Engineer: The target is a tetratricopeptide repeat protein: MLRNLIRIILLERSMAGPVWKNVYRLSDDQISRLDLAEERMEMMDISESERILLELLEEDVRCVPVLNNLGHLNGRHLSDFEKAIEYYERALEVEPDNAWARDERRRYQRYLSYD

The starting minibinder is: SVRELLDEIAEFLFRLLVEEKLEVDEVAEKFLEKYDLEEEDYEDVMDFLLRVRYNFTQQSPGIKDRDEKLKLFKEVVYETAGVPQ

Predicted starting complex, target first:
Amino acid sequence: MLRNLIRIILLERSMAGPVWKNVYRLSDDQISRLDLAEERMEMMDISESERILLELLEEDVRCVPVLNNLGHLNGRHLSDFEKAIEYYERALEVEPDNAWARDERRRYQRYLSYD
Amino acid sequence: SVRELLDEIAEFLFRLLVEEKLEVDEVAEKFLEKYDLEEEDYEDVMDFLLRVRYNFTQQSPGIKDRDEKLKLFKEVVYETAGVPQ
């Protein structure tokens, strides 16, 4: 059935190419740590992913890729929609036209409204 | 084939996301309906659409020609799905 083929594609997709390509002038160390945090999140090691992301955020409080990852972690993995929105709002203060942050903020704002 | 399905998906999504400029959640609902997906698929569909839109917006600045936009959009869909073009 066509449905099952689509599910396989969605479930078996590899990591798309770099989402956070170095348009943000991150150092090689920051990129490696961000990649590791993303990998840990995908493996459901949420606490380790968050630890790494928070360390990176302390080093640069305006780092959009880190803010977006923290938003995703809180919204998608922890179901903390208010906290996800807060991180995405901080990302939008830095980059108002970031499509990911705009879309994810709308997603979780809608989820909160269903309550 | 998988490629024919992805081409169909890409053309469908291009019309809704790029030409009609619908919100991702609106497109997700239409996608679930079109492909007979169920409510439990919604979050995965949302994740896929969000990646497609973000990757496309990162790669498309300055492209105005529709055929060029569509070609790039298809490349992004293939890349996001992890299927070689």

Analyst: All structures and binding effects discussed here are computed predictions, not laboratory measurements.

Engineer: In the first round, does R53L in the binder's third helix weaken binding?

Analyst: Yes, it is predicted to weaken it greatly. R53 forms a salt bridge with the target's D103, and with leucine the binder cannot be placed reliably. That charge pair probably helps position the helix. The starting design remains the current lead.

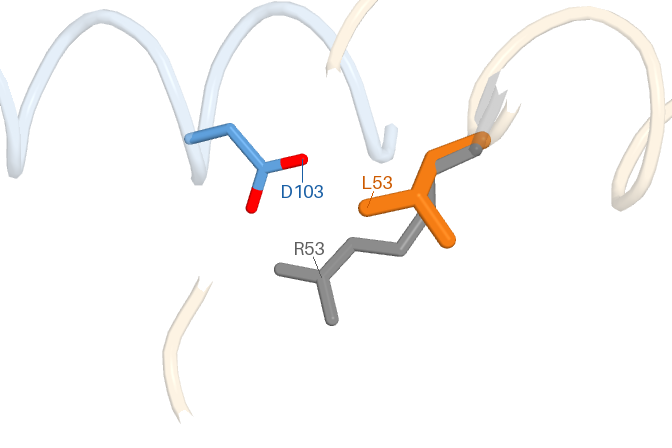
R53L laid onto the earlier pose beside target D103, with the old side chain gray, the new one orange and target residues blue. Dashes in these pictures mark polar contacts in a single prediction; the text follows the consensus of the predictions, so the two can differ.

Engineer: What is the verdict on A81D in helix 4: tighter, looser or the same?

Analyst: About the same predicted binding, so it is not kept. Alanine only grazes target I9 and R13, and aspartate finds no lasting partner, which suggests a peripheral position.

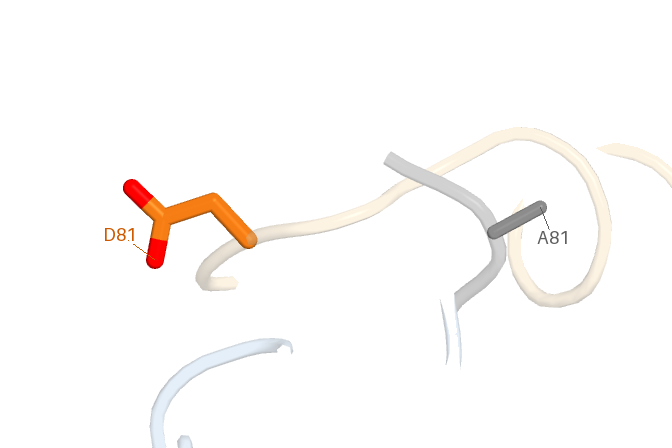
A81D, with the old binder laid onto the new pose and no target residue close enough to draw.

Engineer: Is the design a worse binder than the current lead after E43A in helix 3?

Analyst: Yes, it is expected to bind worse. Glutamate rests against target R76 and Y111, hydrogen-bonds to Y111, and holds R107 through a salt bridge and a backbone hydrogen bond. Alanine, short and neutral, merely brushes the arginines. E43 stays.

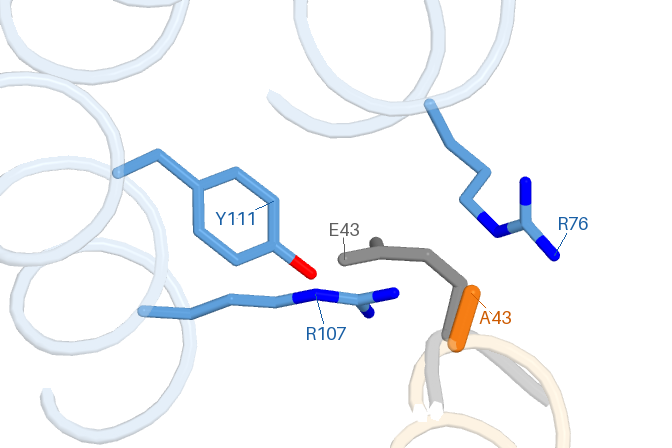
E43A with target R76, R107 and Y111.

Engineer: How does L6R in helix 1 affect the thermodynamic favorability of binding?

Analyst: It is essentially unaffected in the prediction. Arginine lies against target I9, which leucine hardly reaches. Gains elsewhere, such as binder F48 meeting target L11, may offset losses, such as binder Y35 leaving target L2. L6 stays.

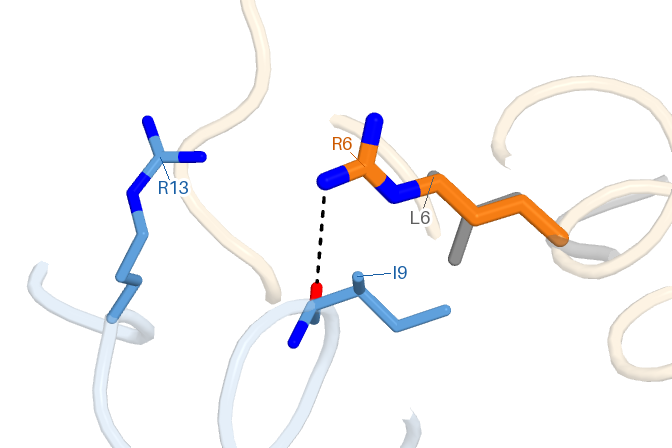
L6R with target I9 and R13.

Engineer: Does D25V in helix 2 reduce binding to the target?

Analyst: Yes, predicted binding falls sharply. Aspartate forms salt bridges with target R106 and R110. Valine cannot balance those charges, which may be why no dependable binding arrangement emerges. The replacement is dropped.

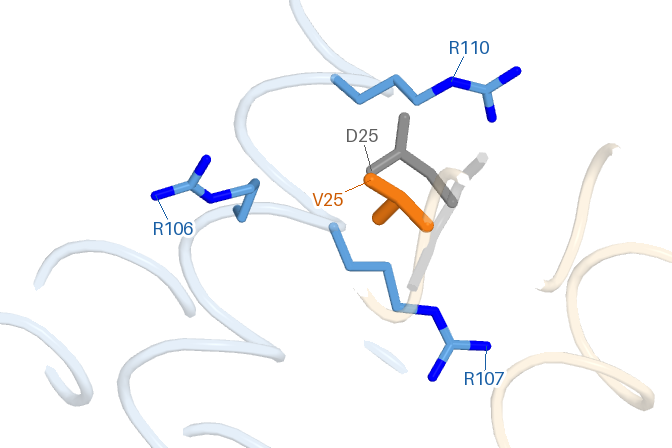
D25V with target R106, R107 and R110.

Engineer: Does E43W weaken binding?

Analyst: Yes, severely, according to the prediction, and the binder's placement becomes uncertain. Tryptophan gives up the salt bridge to target R107, and its bulk may fit poorly beside R76 and Y111. The current lead stands.

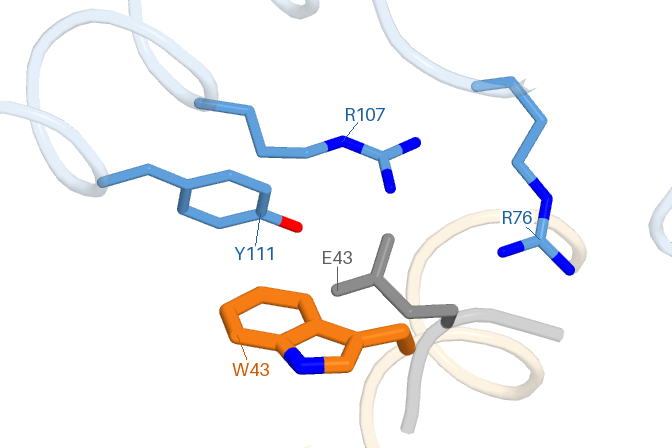
E43W with target R76, R107 and Y111.

Engineer: Tighter, looser or the same with Y42L in helix 3?

Analyst: Much looser, as modelled, so Y42 stays. Tyrosine packs against target Y111, whereas leucine has no stable contact. Lost aromatic packing may outweigh a new hydrogen bond from binder R51 to the target's G17 backbone. However, L6R loses the same packing at no evident cost, so the explanation is incomplete.

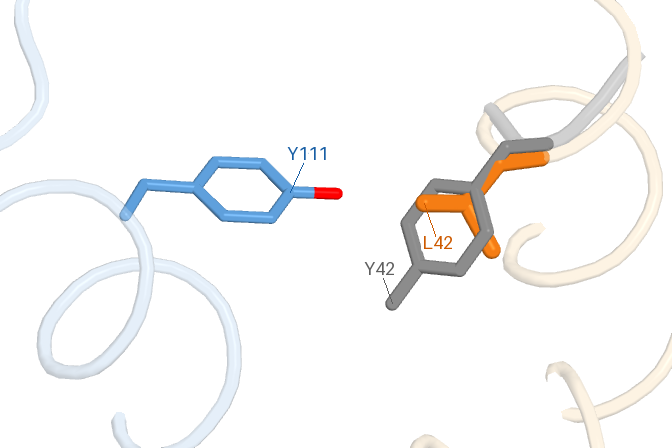
Y42L with target Y111.

Engineer: Does Y54F, further along that helix, make a worse binder than the current lead?

Analyst: No, it is predicted to bind about the same. Either ring sits against target W100, so the hydroxyl seems dispensable. Binder Y35 loses touch with target L2, and the replacement is not adopted.

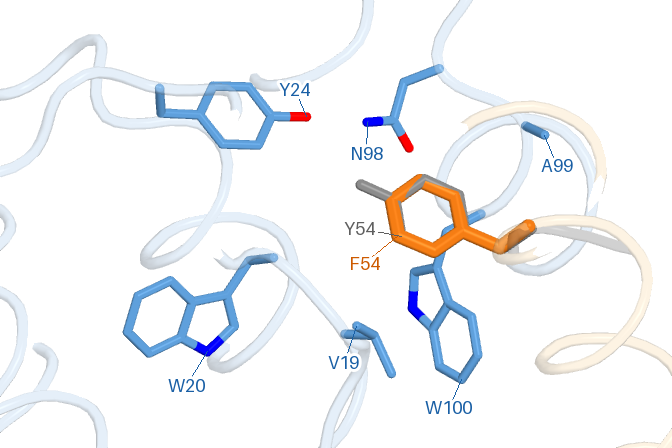
Y54F with target V19, W20, Y24, N98, A99 and W100.

Engineer: What happens to the favorability of binding with E43R?

Analyst: The computed favorability drops steeply, with no trustworthy pose. Arginine brings positive charge to where glutamate meets target R76 and R107. Since alanine and tryptophan also fare worse, the acid itself probably matters, and it is retained.

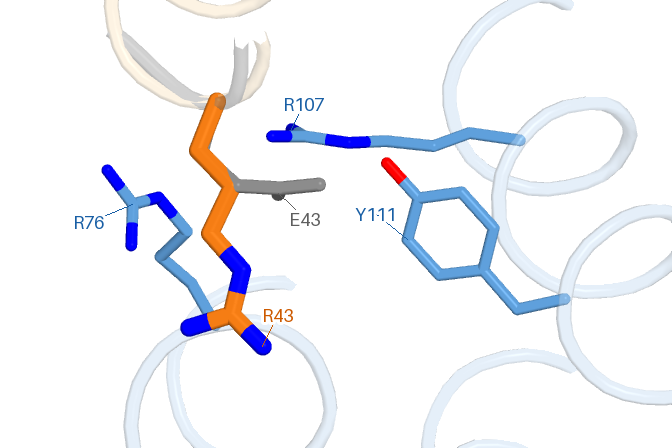
E43R laid onto the earlier pose, with target R76, R107 and Y111.

Engineer: Does V45L in helix 3 reduce binding?

Analyst: No, it increases predicted binding, and this design becomes the current lead. Valine makes no consistent contact, while the longer leucine reaches target L11, plausibly burying more hydrophobic surface. Binder D41, R51 and Y54 also gain packing against target L11, A16 and A99, respectively.

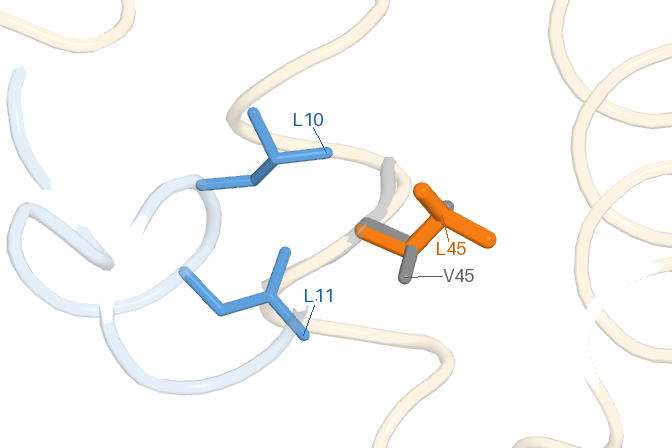
V45L with target L10 and L11.

Engineer: With V45L carried forward, does E23T in the loop before helix 2 weaken binding?

Analyst: Yes, a large loss is predicted. Although near the target's acidic D103, glutamate forms salt bridges with R102 and R106. Neutral threonine leaves the docking uncertain, suggesting that the attraction outweighs the repulsion. E23 stays.

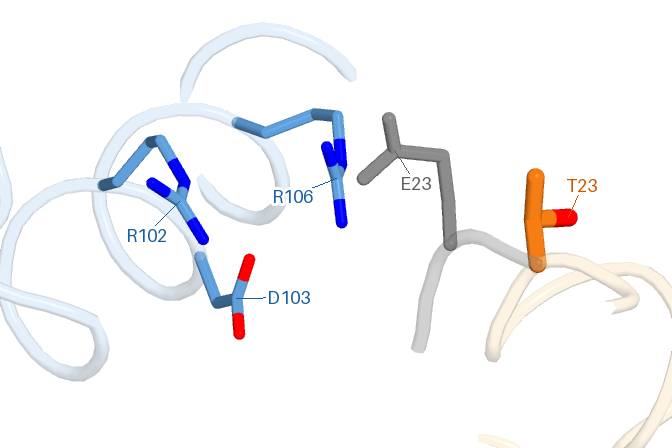
E23T with target R102, D103 and R106.

Engineer: What is the verdict on D41V in helix 3?

Analyst: Much the same modelled binding, so the current lead holds. Valine still leans on target R7 but lacks aspartate's salt bridge to it and its contact with L11. Binder E38 also loses its bridge to R7, so pairing with that arginine appears less important.

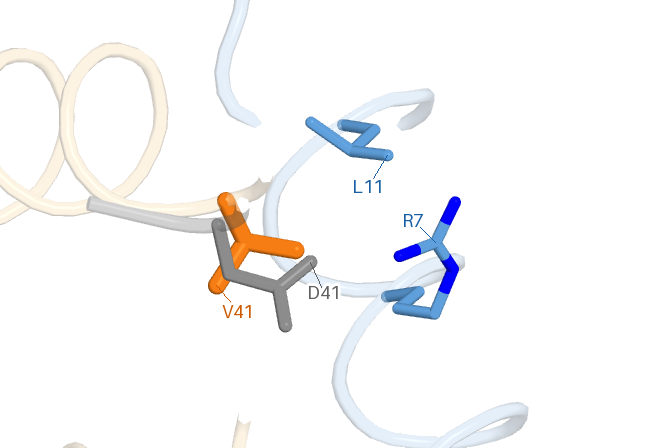
D41V with target R7 and L11.

Engineer: Is the design a worse binder after E23K?

Analyst: Yes, it is expected to bind far worse and has no convincing pose. Lysine would repel target R102 and R106, which glutamate attracts. Threonine is also very costly, so losing the acid may be explanation enough. The replacement is discarded.

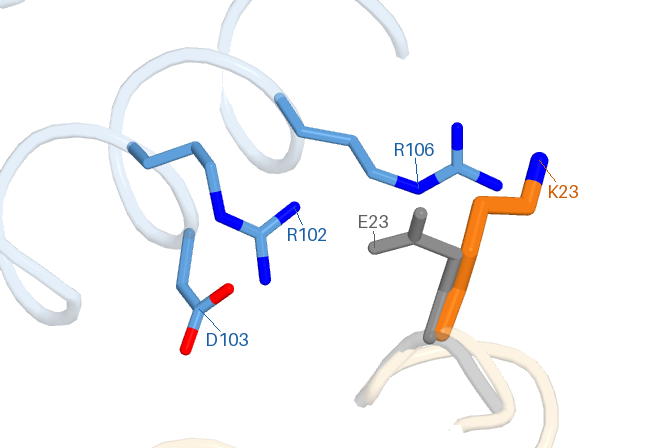
E23K laid onto the earlier pose, with target R102, D103 and R106.

Engineer: How is the favorability of binding affected by L50I in helix 3?

Analyst: It goes up in the prediction, and L50I joins V45L in the current lead. Isoleucine keeps leucine's packing against target W100, D103 and E104 but loses R107. Its branching may suit the surface better, though the contacts alone do not explain the gain.

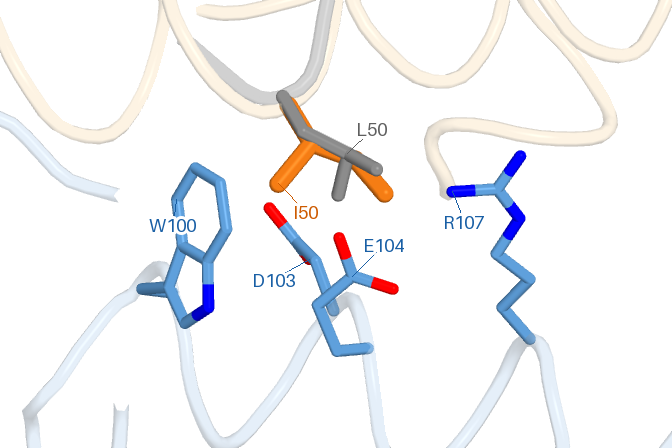
L50I with target W100, D103, E104 and R107.

Engineer: Does L37I, in the loop before helix 3, reduce binding?

Analyst: No, predicted binding holds. Both side chains nestle against target R3 and I6, and losses elsewhere, including binder E38's salt bridge to target R7, seem to cost little. This round leaves the current lead unchanged.

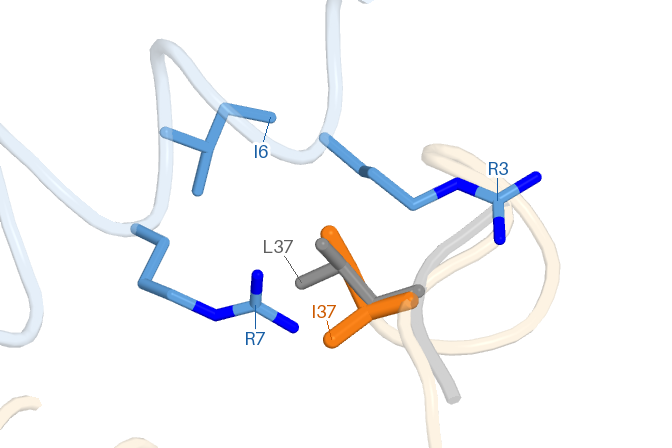
L37I with target R3, I6 and R7.

Engineer: Does L5N in the binder's first helix weaken binding?

Analyst: No, modelled binding looks unaffected. Like leucine, asparagine contacts the target's L2 and L5, while nearby packing shifts, with binder V2 moving from target I9 to L5. This patch seems adaptable, but the replacement is not kept.

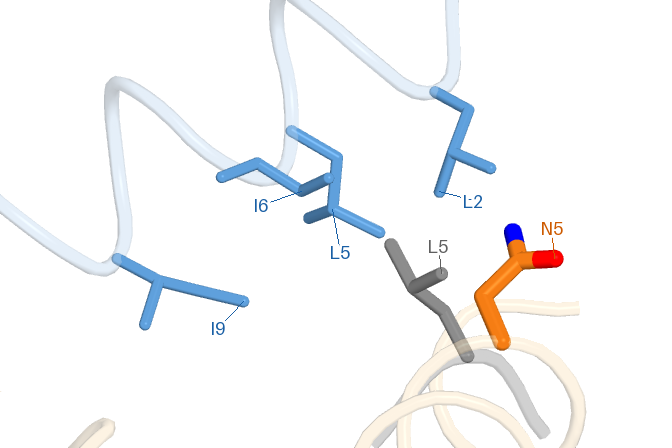
Binder L5N with target L2, L5, I6 and I9.

Engineer: Which design is best overall?

Analyst: The one carrying V45L and L50I, predicted to bind far better than the start through a confidently modelled interface. Its sequence is: SVRELLDEIAEFLFRLLVEEKLEVDEVAEKFLEKYDLEEEDYEDLMDFLIRVRYNFTQQSPGIKDRDEKLKLFKEVVYETAGVPQ

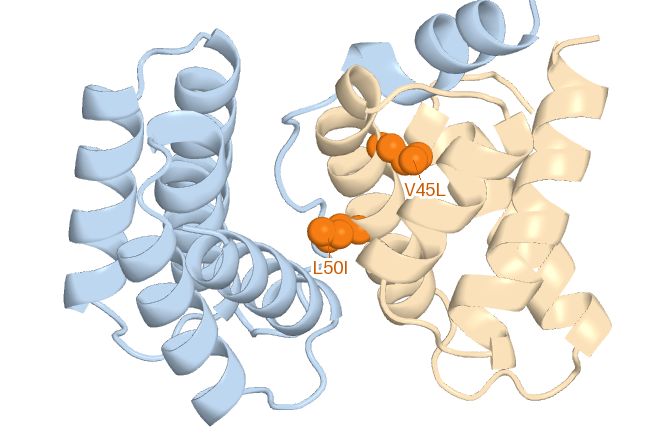
The whole final complex, with the target pale blue, the binder pale orange, and the V45L and L50I side chains as orange spheres.

Engineer: What does this target want from a binder?

Analyst: The predictions favor complementary charges along the target helix running through R102 to Y111. That means acids at binder positions 23, 25 and 43 facing its arginines, and arginine at 53 facing D103. They also favor hydrophobic side chains of suitable reach and shape: leucine at 45 against target L11, and isoleucine at 50 beside W100. Either tyrosine or phenylalanine serves at 54, while binder positions 5, 6, 37, 41 and 81 tolerate the replacements tried without benefit. The predictions argue against removing the charges at 23, 25, 43 or 53, reversing them at 23 or 43, and trading the binder's Y42 for leucine.